# Nanobody substitutions at the surface of a fungal expansin-like domain

A phenylalanine on a helix stands out in a binding site otherwise built from strands and loops. It belongs to the target, an expansin-like CBD domain-containing protein from Dikarya, and the binder is a nanobody. All structures and binding outcomes here are computed, and none comes from an experiment.

Target sequence: MSTLRVTNNTAQDIYVSVTATGGDFDKGGNENWFTLKANGGSDTWGSRTQWQVIRFTRSQTPGALVETILGVPGSTVNIY

Starting nanobody: QVQLQESGGGLVQPGGSLRLSCAASGFIFSFYSMYWVRQAPEKGLEWVSTIGSDGYFTYYKDSVKGRFTVSRDNAKNTLYLQMNSLKPEDAAQYYCATNEGKDRFDFPYRGQGTQVTVSS

Computed backbone of the complex, before any changes:
Amino acid sequence: MSTLRVTNNTAQDIYVSVTATGGDFDKGGNENWFTLKANGGSDTWGSRTQWQVIRFTRSQTPGALVETILGVPGSTVNIY
Amino acid sequence: QVQLQESGGGLVQPGGSLRLSCAASGFIFSFYSMYWVRQAPEKGLEWVSTIGSDGYFTYYKDSVKGRFTVSRDNAKNTLYLQMNSLKPEDAAQYYCATNEGKDRFDFPYRGQGTQVTVSS
């Protein structure tokens, strides 16, 4: 059972989605977007047994830049 | 106040095509994976297809793969299902669906559905 943890170390809320490719969608994973609160906000994504793409924005403004980081199951990704 | 409204169902002959649409409102559509599910008489809900929030990843039940294509237009808050090569087994009430979780494969938010009937 593998999970990904993402922590927001920035001073602003960020908005995060984690892919569920490679069969992880069959285990219940989905790509919904969630808010991580500023200054250490954190959450976990279960149903992730494959390497996934963590996508995030630093704003909810339409057209905001989407940044990506590789998500390795069982790890914590810290966003600065 | 999630609102999902399916349309485009109808009666077709075996081998025919239909395109289903789902109009979404009351939530930020582009933030959610969307699903097509269906229910035949006296059967439970059956998952048909999933599309990721930006439309890049799509997934299909094996029996519809190659015949059905899911897509979305986030500028129009609309989900689509193109159904080709329809079979009698595809006849069902089709629902557009979503959920609020990270790790859920359930469909608490659904529209009223649209009926697909295949005559043979």

Numbering runs sequentially along each chain and follows no antibody scheme. Each variant is built on and compared with the reference, the best design up to that point.

## F105E

Binder F105, in CDR3, only grazes target F25 and G28. With glutamate here, the predicted interaction suffers, and the starting design remains the reference.

E105 makes no lasting contact. Binder R104 settles against target F25 and G28, while binder D103 loses its hydrogen bond to the target G46 backbone. A charge probably suits this partly aromatic patch less well than a ring does.

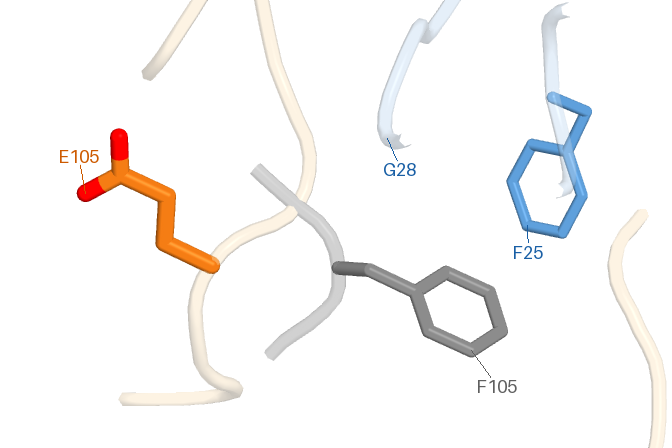
F105E beside target F25 and G28, with the old side chain in gray, the new one in orange and the target residues in blue. Here and below, any dashes link polar atoms that lie close in one sampled model; only those that persist from model to model count as bonds in the text.

## Y32W+Y59F

Binder Y32 in CDR1 rests against target N32, and Y59 in CDR2 against target F25. Set beside the reference, the pair is predicted to be far worse and is dropped.

No reliable bound arrangement emerges. The larger ring at 32 or the missing hydroxyl at 59 could each be responsible.

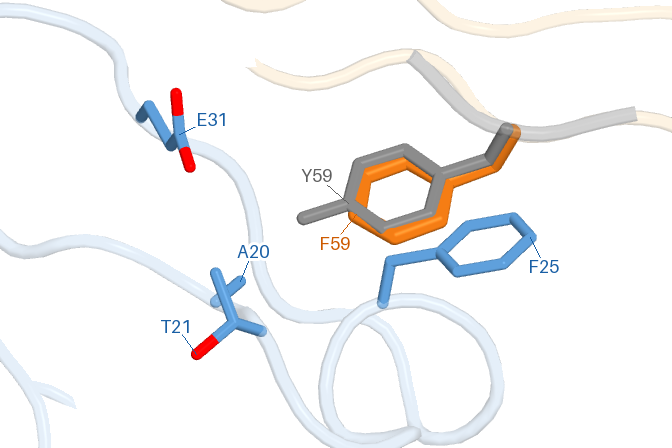
Y59F with target A20, T21, F25 and E31.

## N99Y

Binder N99, in CDR3, hydrogen-bonds to target N30 and N32, and its backbone also bonds to N32. When N99Y is applied, binding should weaken sharply, so asparagine stays.

The variant cannot be placed with confidence. Tyrosine is probably too long to reproduce the amide's close bonds to this loop.

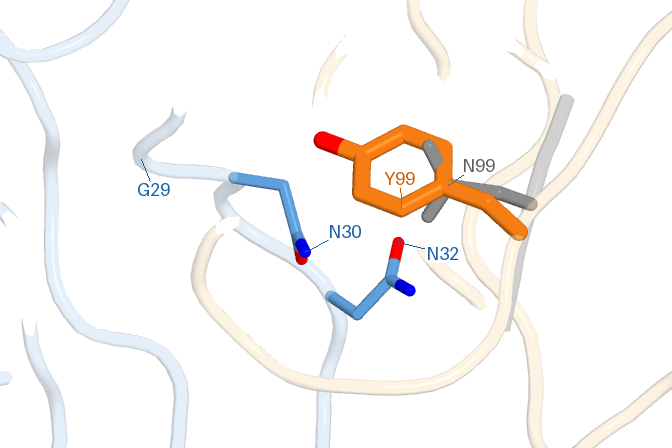
N99Y with target G29, N30 and N32.

## S33E

Binder S33, in CDR1, hydrogen-bonds to the target E31 backbone and, through its own backbone, to target N32. The complex bearing S33E is likely looser than the reference, which stands.

Its geometry is uncertain, but glutamate would plausibly crowd the loop and bring a like charge near target E31.

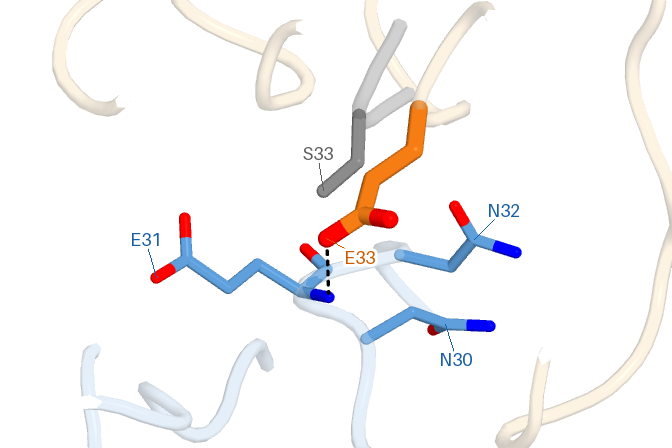
S33E with target N30, E31 and N32.

## Y56I+K102R

Binder Y56 in CDR2 has no stable target contact. Binder K102 in CDR3 lies against target F34, D43, T44 and W45, forms a salt bridge with D43, and pairs backbones with N30. Predicted affinity improves, and this variant becomes the reference.

I56 also stays clear of the target. R102 keeps the salt bridge, the backbone pairing and the packing against F34, D43 and W45. It now hydrogen-bonds to the T44 backbone, and its own backbone bonds to target R48, which loses its salt bridge to binder D103. Arginine's flat, donor-rich tip may suit this aromatic and acidic patch, although neither substitution is tested alone.

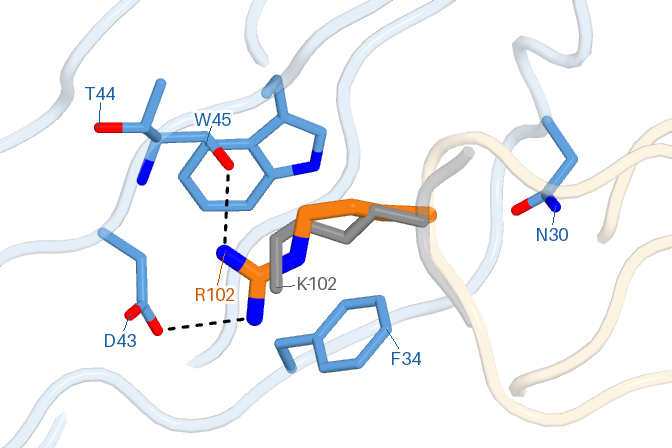
K102R with target N30, F34, D43, T44 and W45.

## R102Y

Binder R102 pairs with target D43 and sits against F34 and W45. In the prediction, R102Y seems to diminish affinity greatly, and it is discarded.

No convincing complex forms. A neutral ring presumably cannot replace the charge that complements D43.

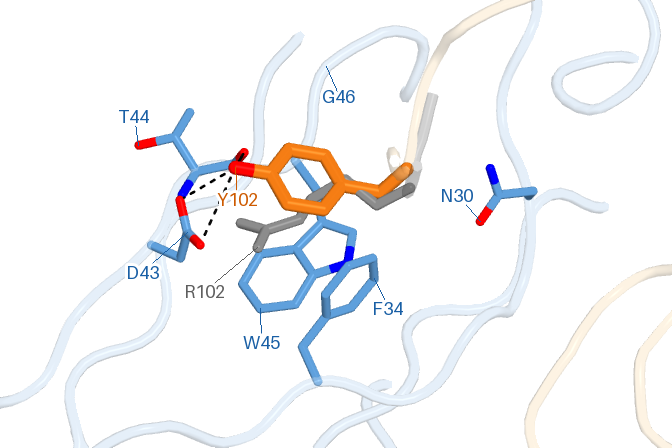
R102Y with target N30, F34, D43 and W45.

## S53R

In the reference, binder S53 of CDR2 hydrogen-bonds to target W33. The modelled interaction suffers badly with arginine, so serine is kept.

The binding mode is unresolved. A long cation may not fit here and could be repelled by nearby target R55.

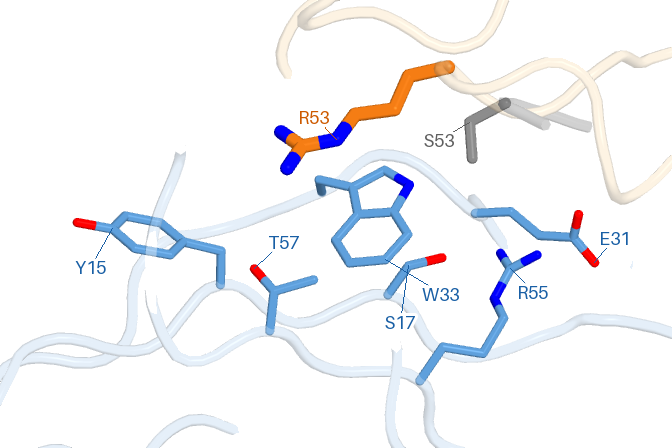
S53R with target Y15, E31, W33 and R55.

## Y35S+D103L

Binder Y35 in CDR1 brushes target N30, while D103 in CDR3 sits against target G46 and hydrogen-bonds to its backbone. The computed result is far worse than the reference, and neither substitution is retained.

There is no dependable structure. Leucine cannot make aspartate's side-chain bond, but removing the ring at 35 may also matter.

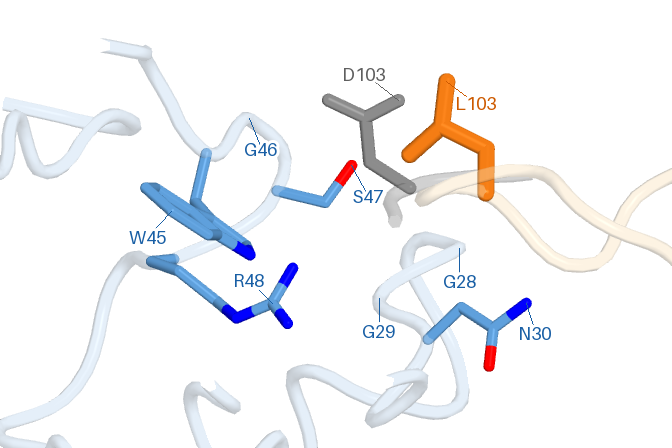
D103L with target N30, W45, G46 and R48.

## D54H

Binder D54, in CDR2, forms a salt bridge with target R55 while lying near the like-charged target E31. With histidine in its place, binding should weaken, and the reference stands.

H54 only skims both residues, though binder F105 now packs against target F25. Losing the salt bridge apparently costs more than easing the repulsion returns.

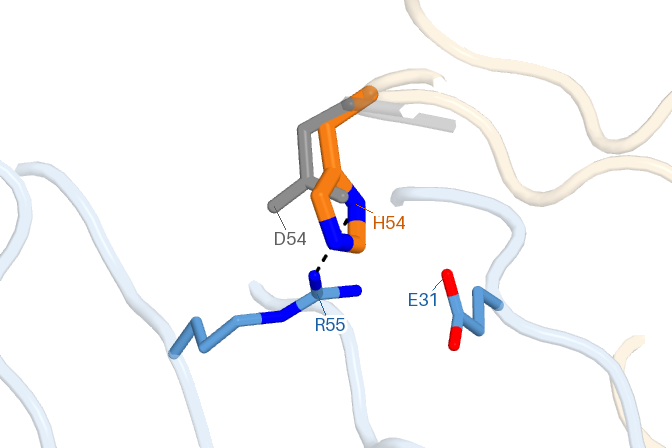
D54H with target E31 and R55.

## S53D+R102N

Binder S53 bonds to target W33, and binder R102 engages target F34, D43 and W45. The doubly substituted complex is likely much looser than the reference and is set aside.

Its arrangement is unclear. Asparagine lacks arginine's reach and charge, which may explain the loss, though S53D could contribute.

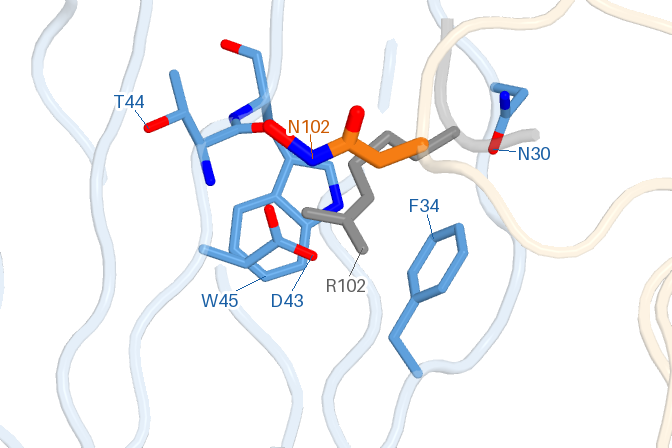
R102N with target N30, F34, D43 and W45.

## G52R+R102I

Binder G52 in CDR2 lightly touches target E31, and R102 holds the salt bridge to target D43. Predicted affinity declines steeply from the reference, so both original residues stay.

The nanobody finds no trustworthy placement. Isoleucine cannot pair with D43, and arginine may overfill the space at 52.

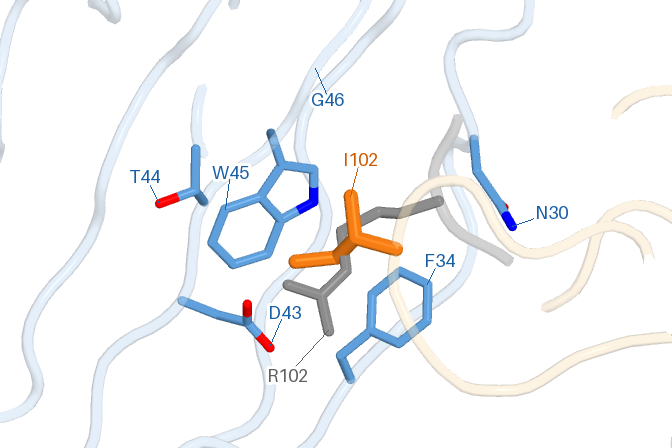
R102I with target F34, D43, T44 and W45.

## Y32R+D103P

Binder Y32 leans on target N32, and D103 bonds to the target G46 backbone. Y32R+D103P seems to reduce modelled affinity severely and is not kept.

No contacts can be assigned reliably. Proline may distort CDR3, while arginine removes a packing ring from CDR1.

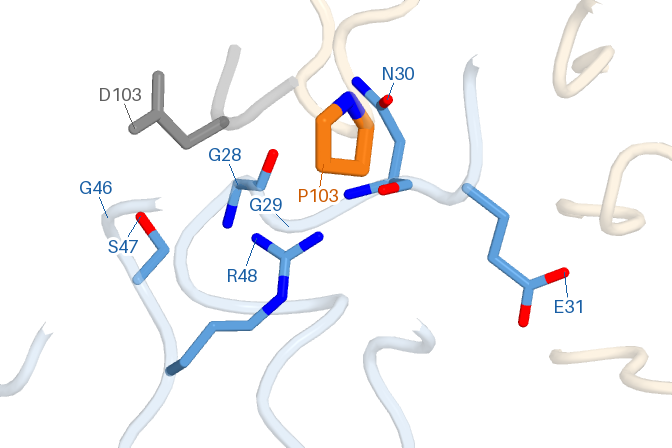
D103P, with the variant laid onto the earlier design's pose, near target N30, G46 and R48.

## F31V+D103E

Binder F31, in CDR1, packs against target W33 and pairs backbones with it, while D103 meets target G46. The predicted interaction suffers heavily, and the reference is unchanged.

The bound structure is in doubt. Valine offers W33 less surface, and glutamate may overshoot the G46 backbone despite keeping the charge.

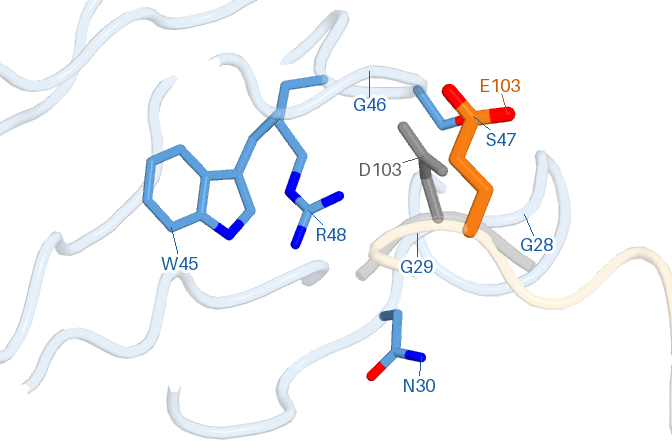
D103E with target N30, G46, S47 and R48.

## D103Y

Here binder D103, with its hydrogen bond to target G46, changes alone. Against the reference, D103Y is predicted to be far worse and is rejected.

No clear binding mode appears. Like the paired substitutions at 103, this suggests that the target loop prefers a short hydrogen-bond acceptor.

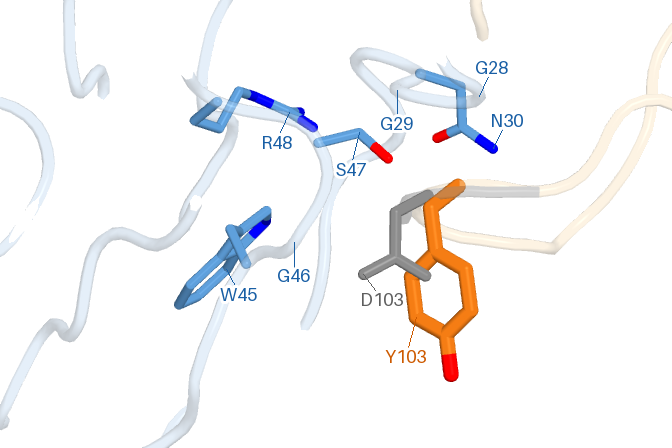
D103Y with target W45, G46, S47 and R48.

## Y59F+F105N

Binder Y59 rests on target F25, and F105 grazes target F25 and G28. With both substituted, binding should weaken greatly, so neither change is carried forward.

The complex cannot be modelled with confidence. Both variants containing Y59F fare poorly, hinting at a role for the hydroxyl, but the contacts do not show one and Y59F is never isolated.

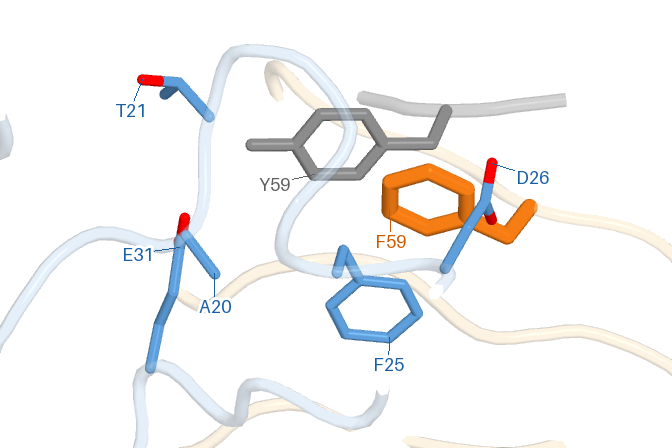
Y59F with target T21, F25, D26 and E31.

## S33E on the Y56I+K102R background

Binder S33 still bonds to the target E31 backbone and to N32. With glutamate, the complex is likely far looser than the reference, and serine remains.

Again there is no reliable placement. The repeated loss supports a local problem of size or charge.

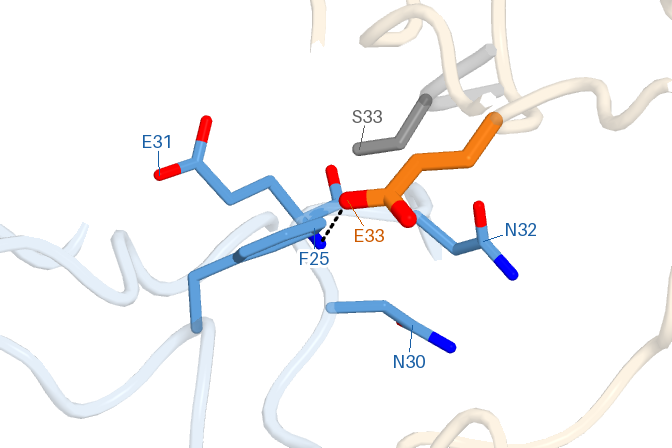
S33E with target F25, N30, E31 and N32.

## D54W+N99T

Binder D54 pairs with target R55, and N99 bonds to target N30 and N32. Computed affinity falls far below the reference, and the pair is dropped.

W54 merely brushes target T57, and T99 keeps only the backbone bond to N32. New hydrogen bonds join binder S33 to target N32 and binder Y59 to target E31. These apparently fail to offset the lost salt bridge and amide bonds.

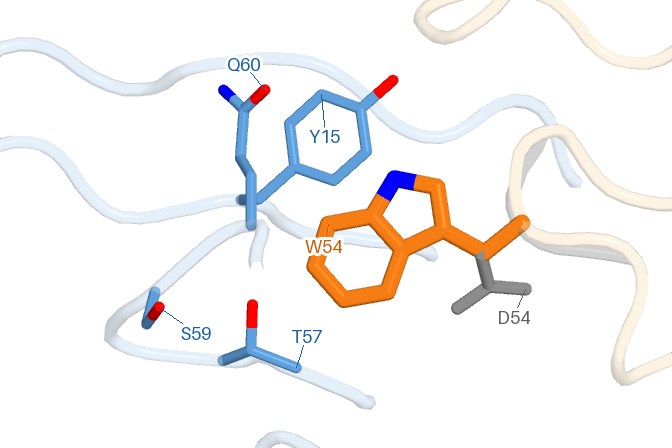
D54W, with the old binder laid onto the new pose, near target Y15, T57, S59 and Q60.

## Y32L+R102I

Binder Y32 contacts target N32, and R102 occupies the patch around target D43. The pair seems to cut predicted affinity drastically and is discarded.

Its position on the target is unresolved. Losing the positive charge at 102 is again a plausible cause, with the share of Y32L unknown.

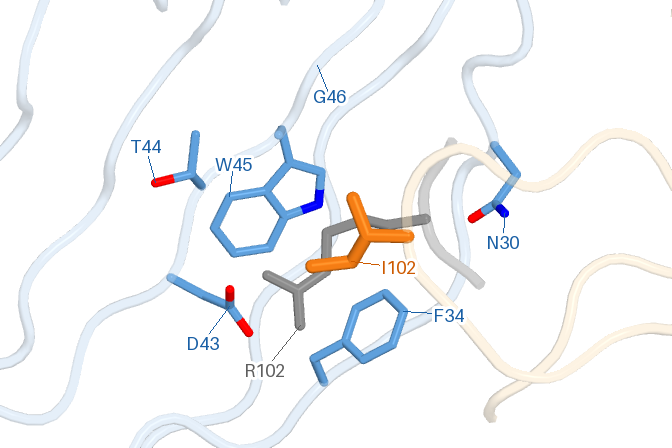
R102I with target N30, F34, D43 and W45.

## F31W

Binder F31 lies against target W33, with a hydrogen bond between their backbones. The predicted interaction benefits from tryptophan, and this variant becomes the reference.

W31 keeps both contacts and also reaches target Y15 and Q60, so the larger ring probably helps by covering more surface. Elsewhere, binder R104 gains a backbone hydrogen bond to target N30, and binder N99 loses its side-chain bond to N32.

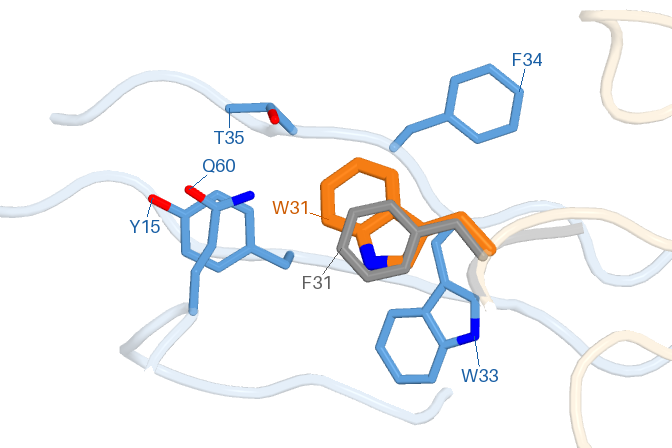
F31W with target Y15, W33 and Q60.

## F31W+Y56I+K102R

The best design overall carries these three substitutions. It is predicted to bind far better than the starting nanobody, with moderate confidence in the modelled interface.

Final sequence: QVQLQESGGGLVQPGGSLRLSCAASGFIFSWYSMYWVRQAPEKGLEWVSTIGSDGIFTYYKDSVKGRFTVSRDNAKNTLYLQMNSLKPEDAAQYYCATNEGRDRFDFPYRGQGTQVTVSS

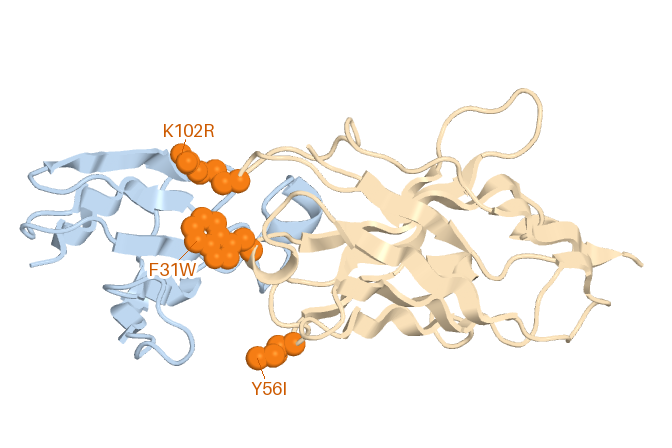
The whole final complex, with the target in pale blue, the binder in pale orange and the side chains that differ from the start as orange spheres.

## What the target wants from a binder

The predictions favor a large aromatic at binder position 31, spanning target Y15, W33 and Q60. At 102 they favor a long cation that pairs with target D43 beside F34 and W45. Arginine does best there, though its gain comes together with Y56I.

Between and around these anchors, the models prefer short polar side chains. Binder S33 and N99 hold the target loop from N30 to N32, S53 bonds to target W33, D54 pairs with target R55, and D103 meets the target G46 backbone. Target F25 is cradled by binder W47, T50, Y59 and F105, a largely aromatic surface.

The predictions argue against bulky replacements at 33, 53, 54, 99 and 103, against removing the charge at 102, and against an acid at 105. Keeping binder Y32, Y35, G52 and Y59 is prudent, but that advice rests only on paired substitutions.